Q: What chemical problem does this site pose?

A: The target, a PKD domain-containing protein from Helicobacter bilis, presents strands and loops where greasy and aromatic side chains lie among hydroxyls and acids. A binder has to cover the nonpolar parts while accommodating the polar groups beside them. Every structure and outcome here is computed, with nothing measured in a lab.

Q: The target's sequence is: MEKGANNGFYTDFDTTILEIYATKSVIAIDEVIGFHIVTSIELVEVEWDFGDGEVSSQKDNILKSFSKEGSYNVRLKALVEVENKDYINDKSQDKFVMKEYFRDLEILVC

The starting 94-residue minibinder is: SETVTYTVTAKDGETVTVTIPKELLEKPDKEEKAEMIVDQIYKALKKFGKDDELKNLMFKLVKNNLKNKSLEERQFLLQPIIVEALRLIEEENQ

Structure prediction before any mutation:
């Protein structure tokens, strides 16, 4: 008895959501905006790099302004604990592993 | 009573509208309020898919991402929550 290949059909559904949003992406100098994480998973830690030399480790309540015109690449680094898929077939492995995720968003300051 | 209306666009170009009573956003933290928000979103989105797993995901998204937010922030964040939920429905149907 042989398990056939399931051509074109896979039952895995990944419901992981990790995305970042800003309240606006085109702003004036010194205009205060918020940054947010929308996620379906628990974040162990985060680091925001706003691209102007400022960073933050806060998961919530990010209020930010930029003092100079320009285009800024804002990056979130998120550390996440996820289930180790190999654990299902090999109980000698860790049940959870750590992964880093990166998300980027551009802010234009005019 | 006051409402907040969210508009999102499906992959086929159809506009989907979700209307949320503002009261539900003013009293965060209550599971029944989160369930009511999810019910309104699910009612608007269920024509694209019928998946109880989606409803549970939306409940997690609402509770986790609206927690510890101001009213203004909660109003803003519901838009991306609805967008991500619709995207997952459309990906599952492929």

Call the best design so far the parent. If a candidate changes the binder's Asn65 to Asp and Glu84 to Ser, what outcome would you anticipate?

A: A large predicted decline. In the parent, Asn65 on helix 3 rests against the target's Val38 and hydrogen-bonds to the backbone of Thr39. Glu84 on helix 4 lies against the target's Ile17 and Glu19, a like charge, and hydrogen-bonds to Tyr21. Asp lacks the amide's hydrogen-bond donor and Ser has little reach, so either could be responsible. The candidate has no reliable pose to inspect.

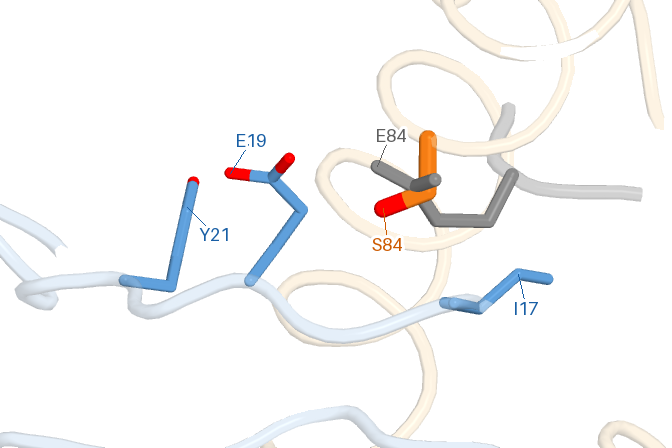
Glu84 to Ser near Ile17, Glu19 and Tyr21, with the old side chain gray, the new one orange and target residues blue. These views use one predicted model apiece and draw its polar contacts as dashes; the text follows the consensus of the predictions, so the two can differ.

Q: Does the candidate with Leu61 to Lys and Glu73 to Ile show enhanced affinity over the parent?

A: No, predicted affinity is greatly diminished. Leu61 on helix 3 covers the target's Ile17 and Ser40, while Glu73 on helix 4 leans on its His36. Placing a charge against Ile17 may be costly, as may removing a polar neighbor of His36. The pose becomes uncertain, and the two effects cannot be separated.

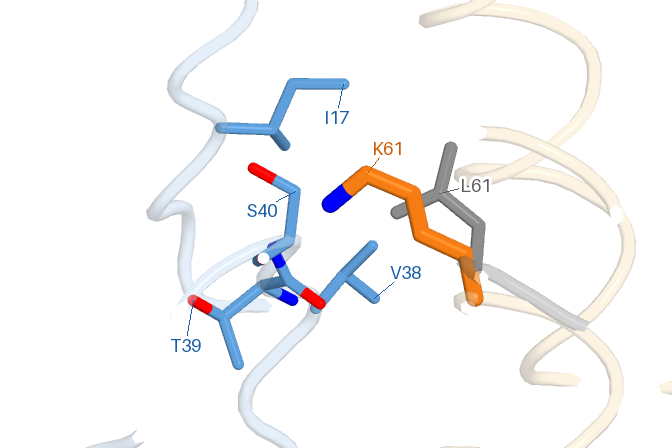
Leu61 to Lys beside the target's Ile17, Val38, Thr39 and Ser40.

Q: Tell me if Lys69 to Ser compromises binding.

A: Yes, binding is predicted to suffer. From a binder loop, Lys69 forms a salt bridge with the target's Asp60. Ser is short and neutral, and with it no dependable pose emerges, which suggests the charge pair helps locate the binder.

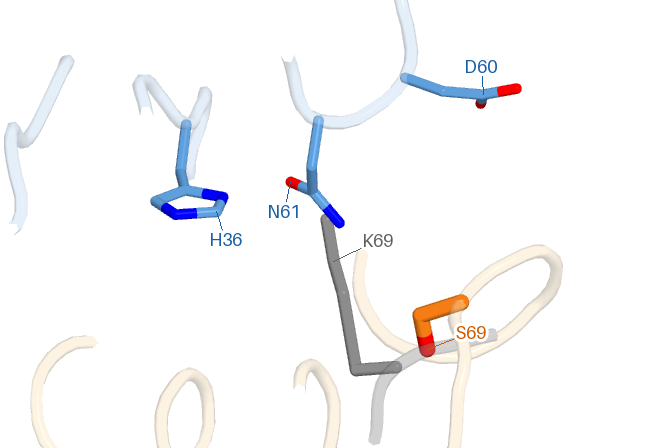
Lys69 to Ser with the target's His36, Asp60 and Asn61.

Q: What would you anticipate from Asn64 to Arg?

A: A predicted improvement. Asn64, on helix 3, has no consistent contact with the target, whereas Arg lies along its Thr39, Ser40 and Ile41. The longer side chain probably bridges a gap, although the binder's Pro80 loses touch with the target's Val38. This candidate becomes the parent.

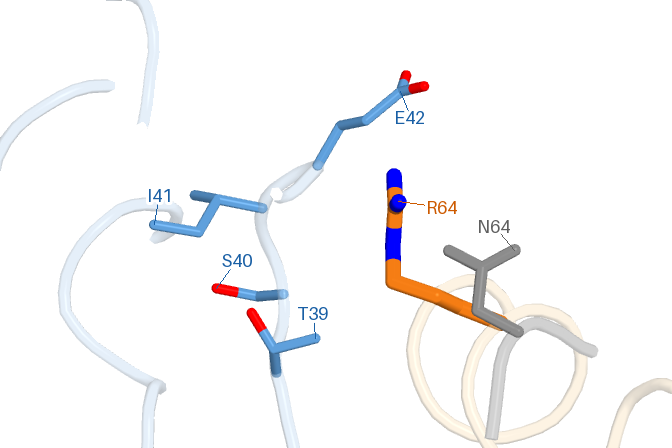
Asn64 to Arg alongside the target's Thr39, Ser40, Ile41 and Glu42.

Q: Does Glu53 to Ile enhance affinity?

A: No, the computed affinity falls sharply. Glu53 on helix 3 sits against the target's Phe13 in the parent. Ile might seem a natural partner for that ring, yet it yields no trustworthy pose. Glu's flexibility or charge may matter more than added greasiness.

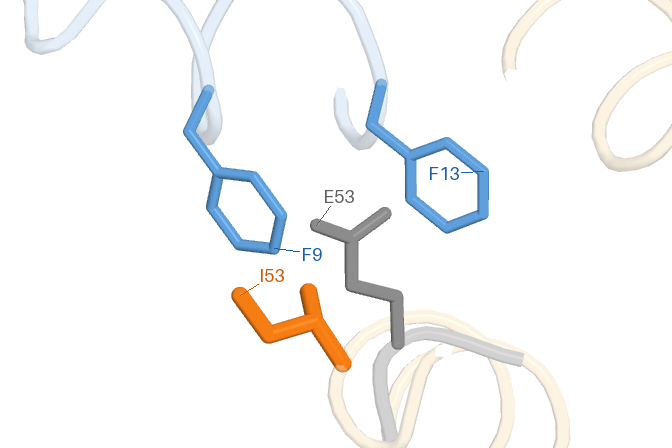
Glu53 to Ile near the target's Phe9 and Phe13.

Q: Do Arg64 to Asn and Pro80 to Gly together compromise binding?

A: Yes, modelled binding is weaker. Asn only grazes the target's Thr39, Ser40 and Ile41. On helix 4, Pro80 rests on the target's Tyr21, while Gly merely brushes Tyr21 and Met1. Giving up Arg's earlier gain could explain the decline, so Gly's share is unclear.

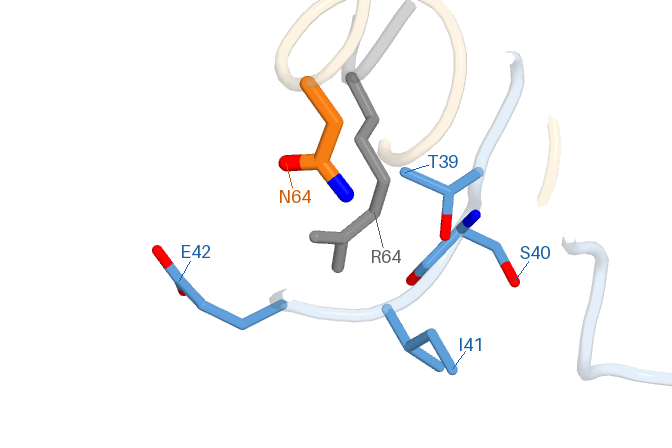
Arg64 to Asn by the target's Thr39, Ser40, Ile41 and Glu42.

Q: What outcome would you expect from Glu53 to Val?

A: A steep predicted decline. As with Ile, a well-defined pose is lost when Glu no longer meets the target's Phe13. Both replacements remove a charge and branch close to the backbone, which suits helices less well than Glu does. Either feature could explain the shared result.

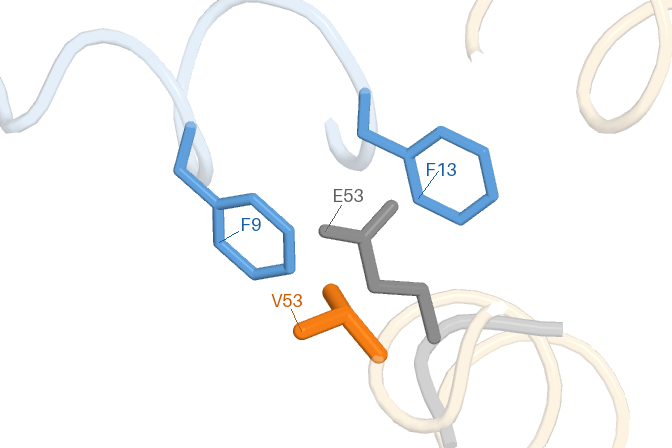
Val in place of Glu53, with the target's Phe9 and Phe13.

Q: Is affinity enhanced by Asn65 to Asp with Glu92 to Met?

A: No, it is predicted to be much diminished, and the pose is unresolved. In the parent, Glu92 on helix 4 touches the target's Phe13, and Asn65 bonds to its Thr39 backbone. Both candidates containing Asp65 fare badly, casting suspicion on the lost amide, but neither tests it alone.

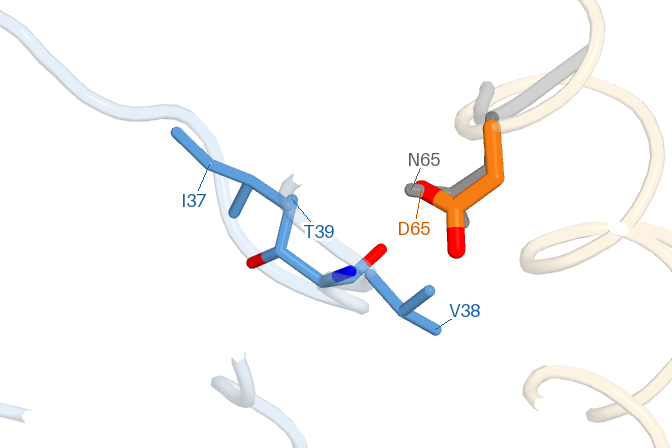
Asn65 to Asp next to the target's Ile37, Val38 and Thr39.

Q: Tell me if Leu57 to Phe and Leu61 to Phe compromise binding.

A: They don't; they strengthen it in the prediction. On helix 3, Leu57 only skims the target's Ile17 and Ser40, whereas Phe settles against both. Phe61 keeps Leu's contacts with those residues and adds the target's Val38 and Thr39. The larger rings seem to fill this patch better, though the credit belongs to the pair. Both pass into the new parent.

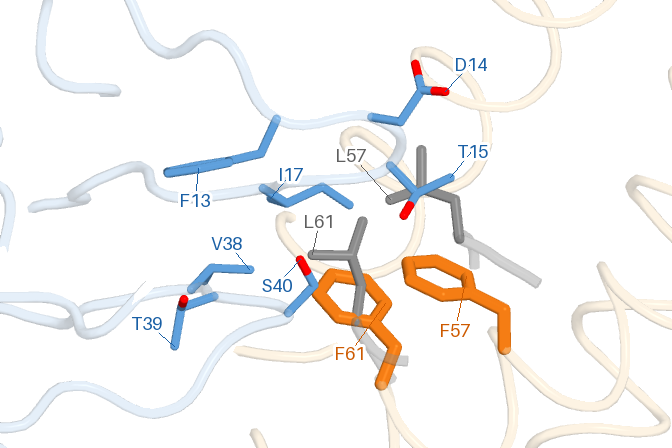
Leu57 to Phe and Leu61 to Phe near the target's Thr15, Ile17, Val38, Thr39 and Ser40.

Q: What would you anticipate from Asp52 to Glu?

A: Essentially no change in predicted binding. This helix 3 position makes no lasting target contact with either acid, and the charge is conserved. The parent keeps Asp.

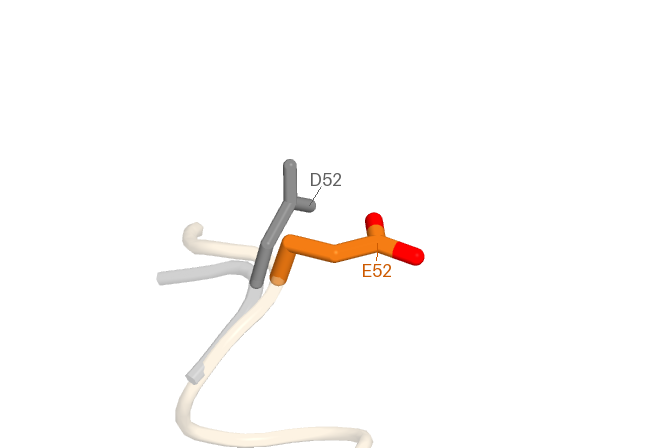
Asp52 to Glu, with no target residue close enough to draw.

Q: Does Leu45 to Phe give enhanced affinity?

A: No, expected affinity is diminished. Neither side chain at this helix 2 position engages the target. Elsewhere, the binder's Pro80 gains contact with the target's Val38, and Glu84 loses contact with its Glu19. These shifts don't clearly explain the decline; the ring might disturb the binder's own packing.

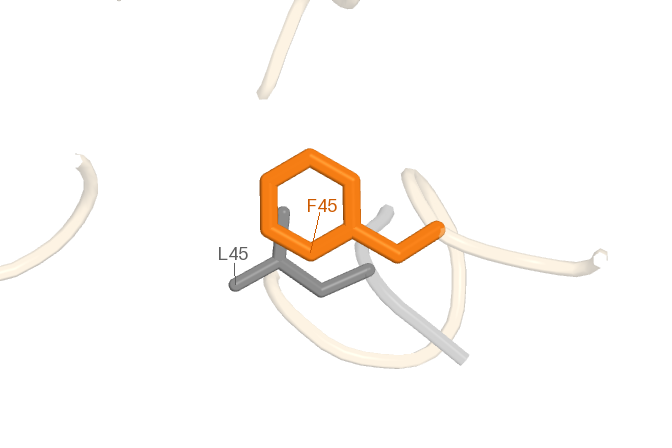
Leu45 to Phe, with no target residue within drawing range.

Q: Do Glu32 to Leu and Asp52 to Glu compromise binding?

A: No, predicted binding is intact, at about the parent's level. Position 32, on helix 2, stays clear of the target before and after, as does 52. The same Pro80 and Glu84 shifts appear as with Phe45, so they are unlikely to explain that decline alone. Neither replacement is kept.

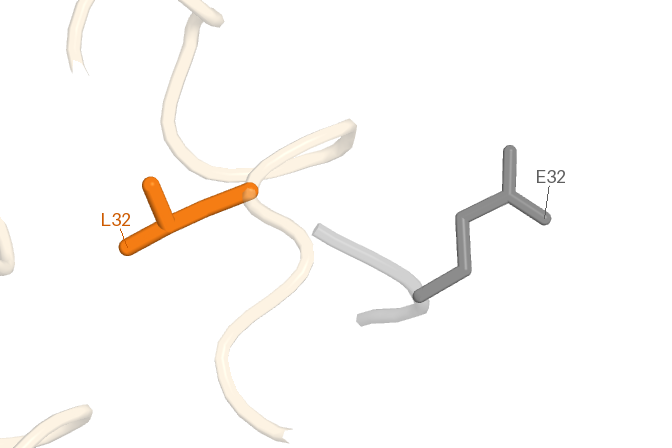
Glu32 to Leu, shown without any nearby target residue.

Q: What would you expect from Glu31 to Asp with Met58 to Ile?

A: Essentially no computed change. Position 31 on helix 2 and position 58 on helix 3 keep their general chemistry, and neither holds a target contact in either form. The binder's Leu88 picks up the target's Ile17 without evident benefit, and the parent stays.

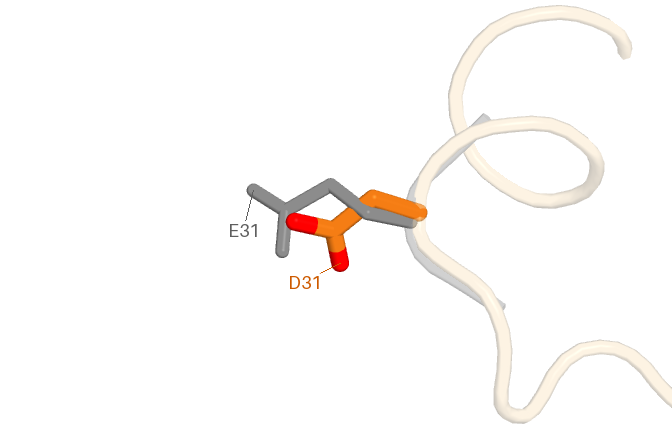
Glu31 to Asp, with no target residue near enough to show.

Q: Does Arg64 to Thr with Lys69 to His enhance affinity?

A: No, modelled affinity drops greatly, leaving no credible pose. In this parent, Arg64 follows the target's Thr39 through Ile41 and also forms a salt bridge with Glu42, while Lys69 pairs with the target's Asp60. Thr is short and His is mostly neutral, so both bridges are probably forfeited.

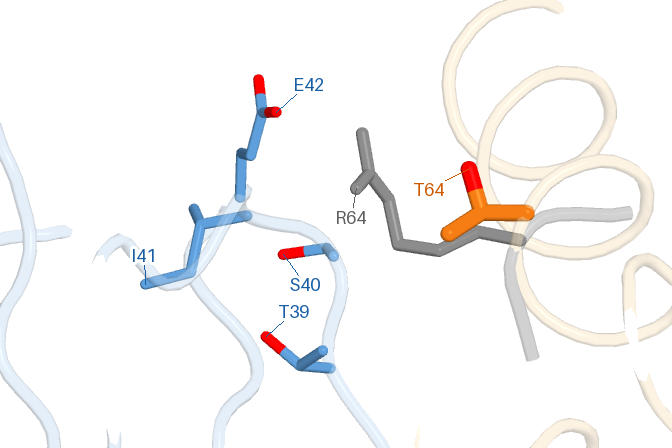
Arg64 to Thr facing the target's Thr39, Ser40, Ile41 and Glu42.

Q: Tell me if Arg64 to Ile with Lys69 to Tyr compromises binding.

A: Yes, severely, according to the prediction, and again the binder finds no settled position. Ile and Tyr offer packing surface but no positive charge for the target's Glu42 and Asp60. Bulk apparently cannot stand in for the two basic residues, although their separate shares are unknown here.

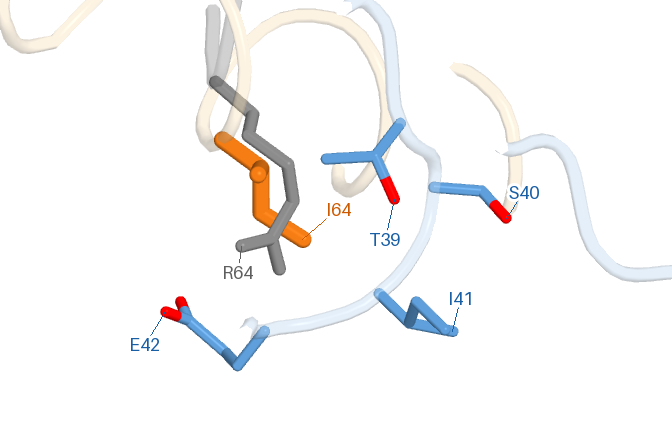
Arg64 to Ile opposite the target's Thr39, Ser40, Ile41 and Glu42.

Q: What outcome would you anticipate from Glu91 to Lys with Glu92 to Leu?

A: A predicted improvement. On helix 4, Glu91 has no regular target contact, while Lys just reaches the target's Asp14. Glu92 only brushes the target's Thr15 in this parent, whereas Leu lies against Phe13. The binder's Leu88 gains the target's Ile17, and its Phe76, Gln79 and Pro80 let go of the target's Met1. Covering the ring and shedding negative charge near Asp14 could both help, but neither is isolated. Both replacements are carried forward.

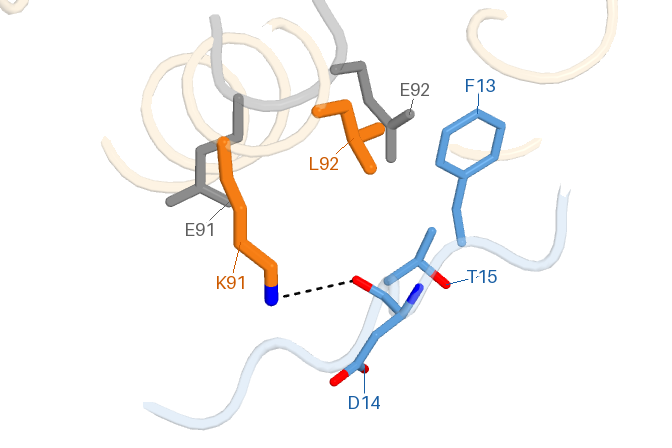
Glu91 to Lys and Glu92 to Leu by the target's Phe13, Asp14 and Thr15.

Q: Which design is best overall?

A: That last candidate, which carries Phe57, Phe61, Arg64, Lys91 and Leu92. It has a confidently modelled interface and is predicted to bind far better than the start.

Its sequence is: SETVTYTVTAKDGETVTVTIPKELLEKPDKEEKAEMIVDQIYKALKKFGKDDELKNFMFKFVKRNLKNKSLEERQFLLQPIIVEALRLIEKLNQ

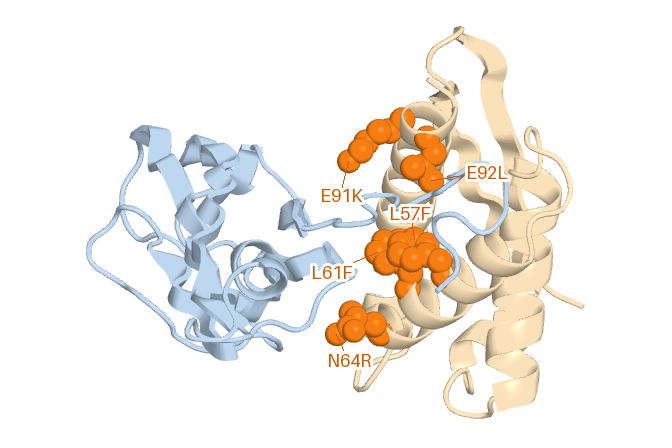
The final complex, with the target pale blue, the binder pale orange and side chains that differ from the start as orange spheres.

Q: What does this target want from a binder?

A: The predictions favor broad nonpolar coverage around the target's Ile17, supplied by the binder's Phe57, Phe61 and Leu88, with Leu92 extending it to the target's Phe13. They also favor long, positive side chains at binder positions 64 and 69, reaching the target's Glu42 and Asp60.

The best design retains hydrogen bonds from its Asn65 to the target's Thr39 backbone and from its Glu84 to Tyr21. Its Glu73, Phe76 and Leu77 cover the target's His36, with Phe76 and Pro80 against Tyr21, though these roles are not tested singly.

The predictions argue against Ile or Val at binder position 53, Phe at 45, and loss of the positive charges at 64 and 69. Asp65 and Lys61 are suspect, but appear only in combinations. Conservative replacements away from the interface offer no predicted gain.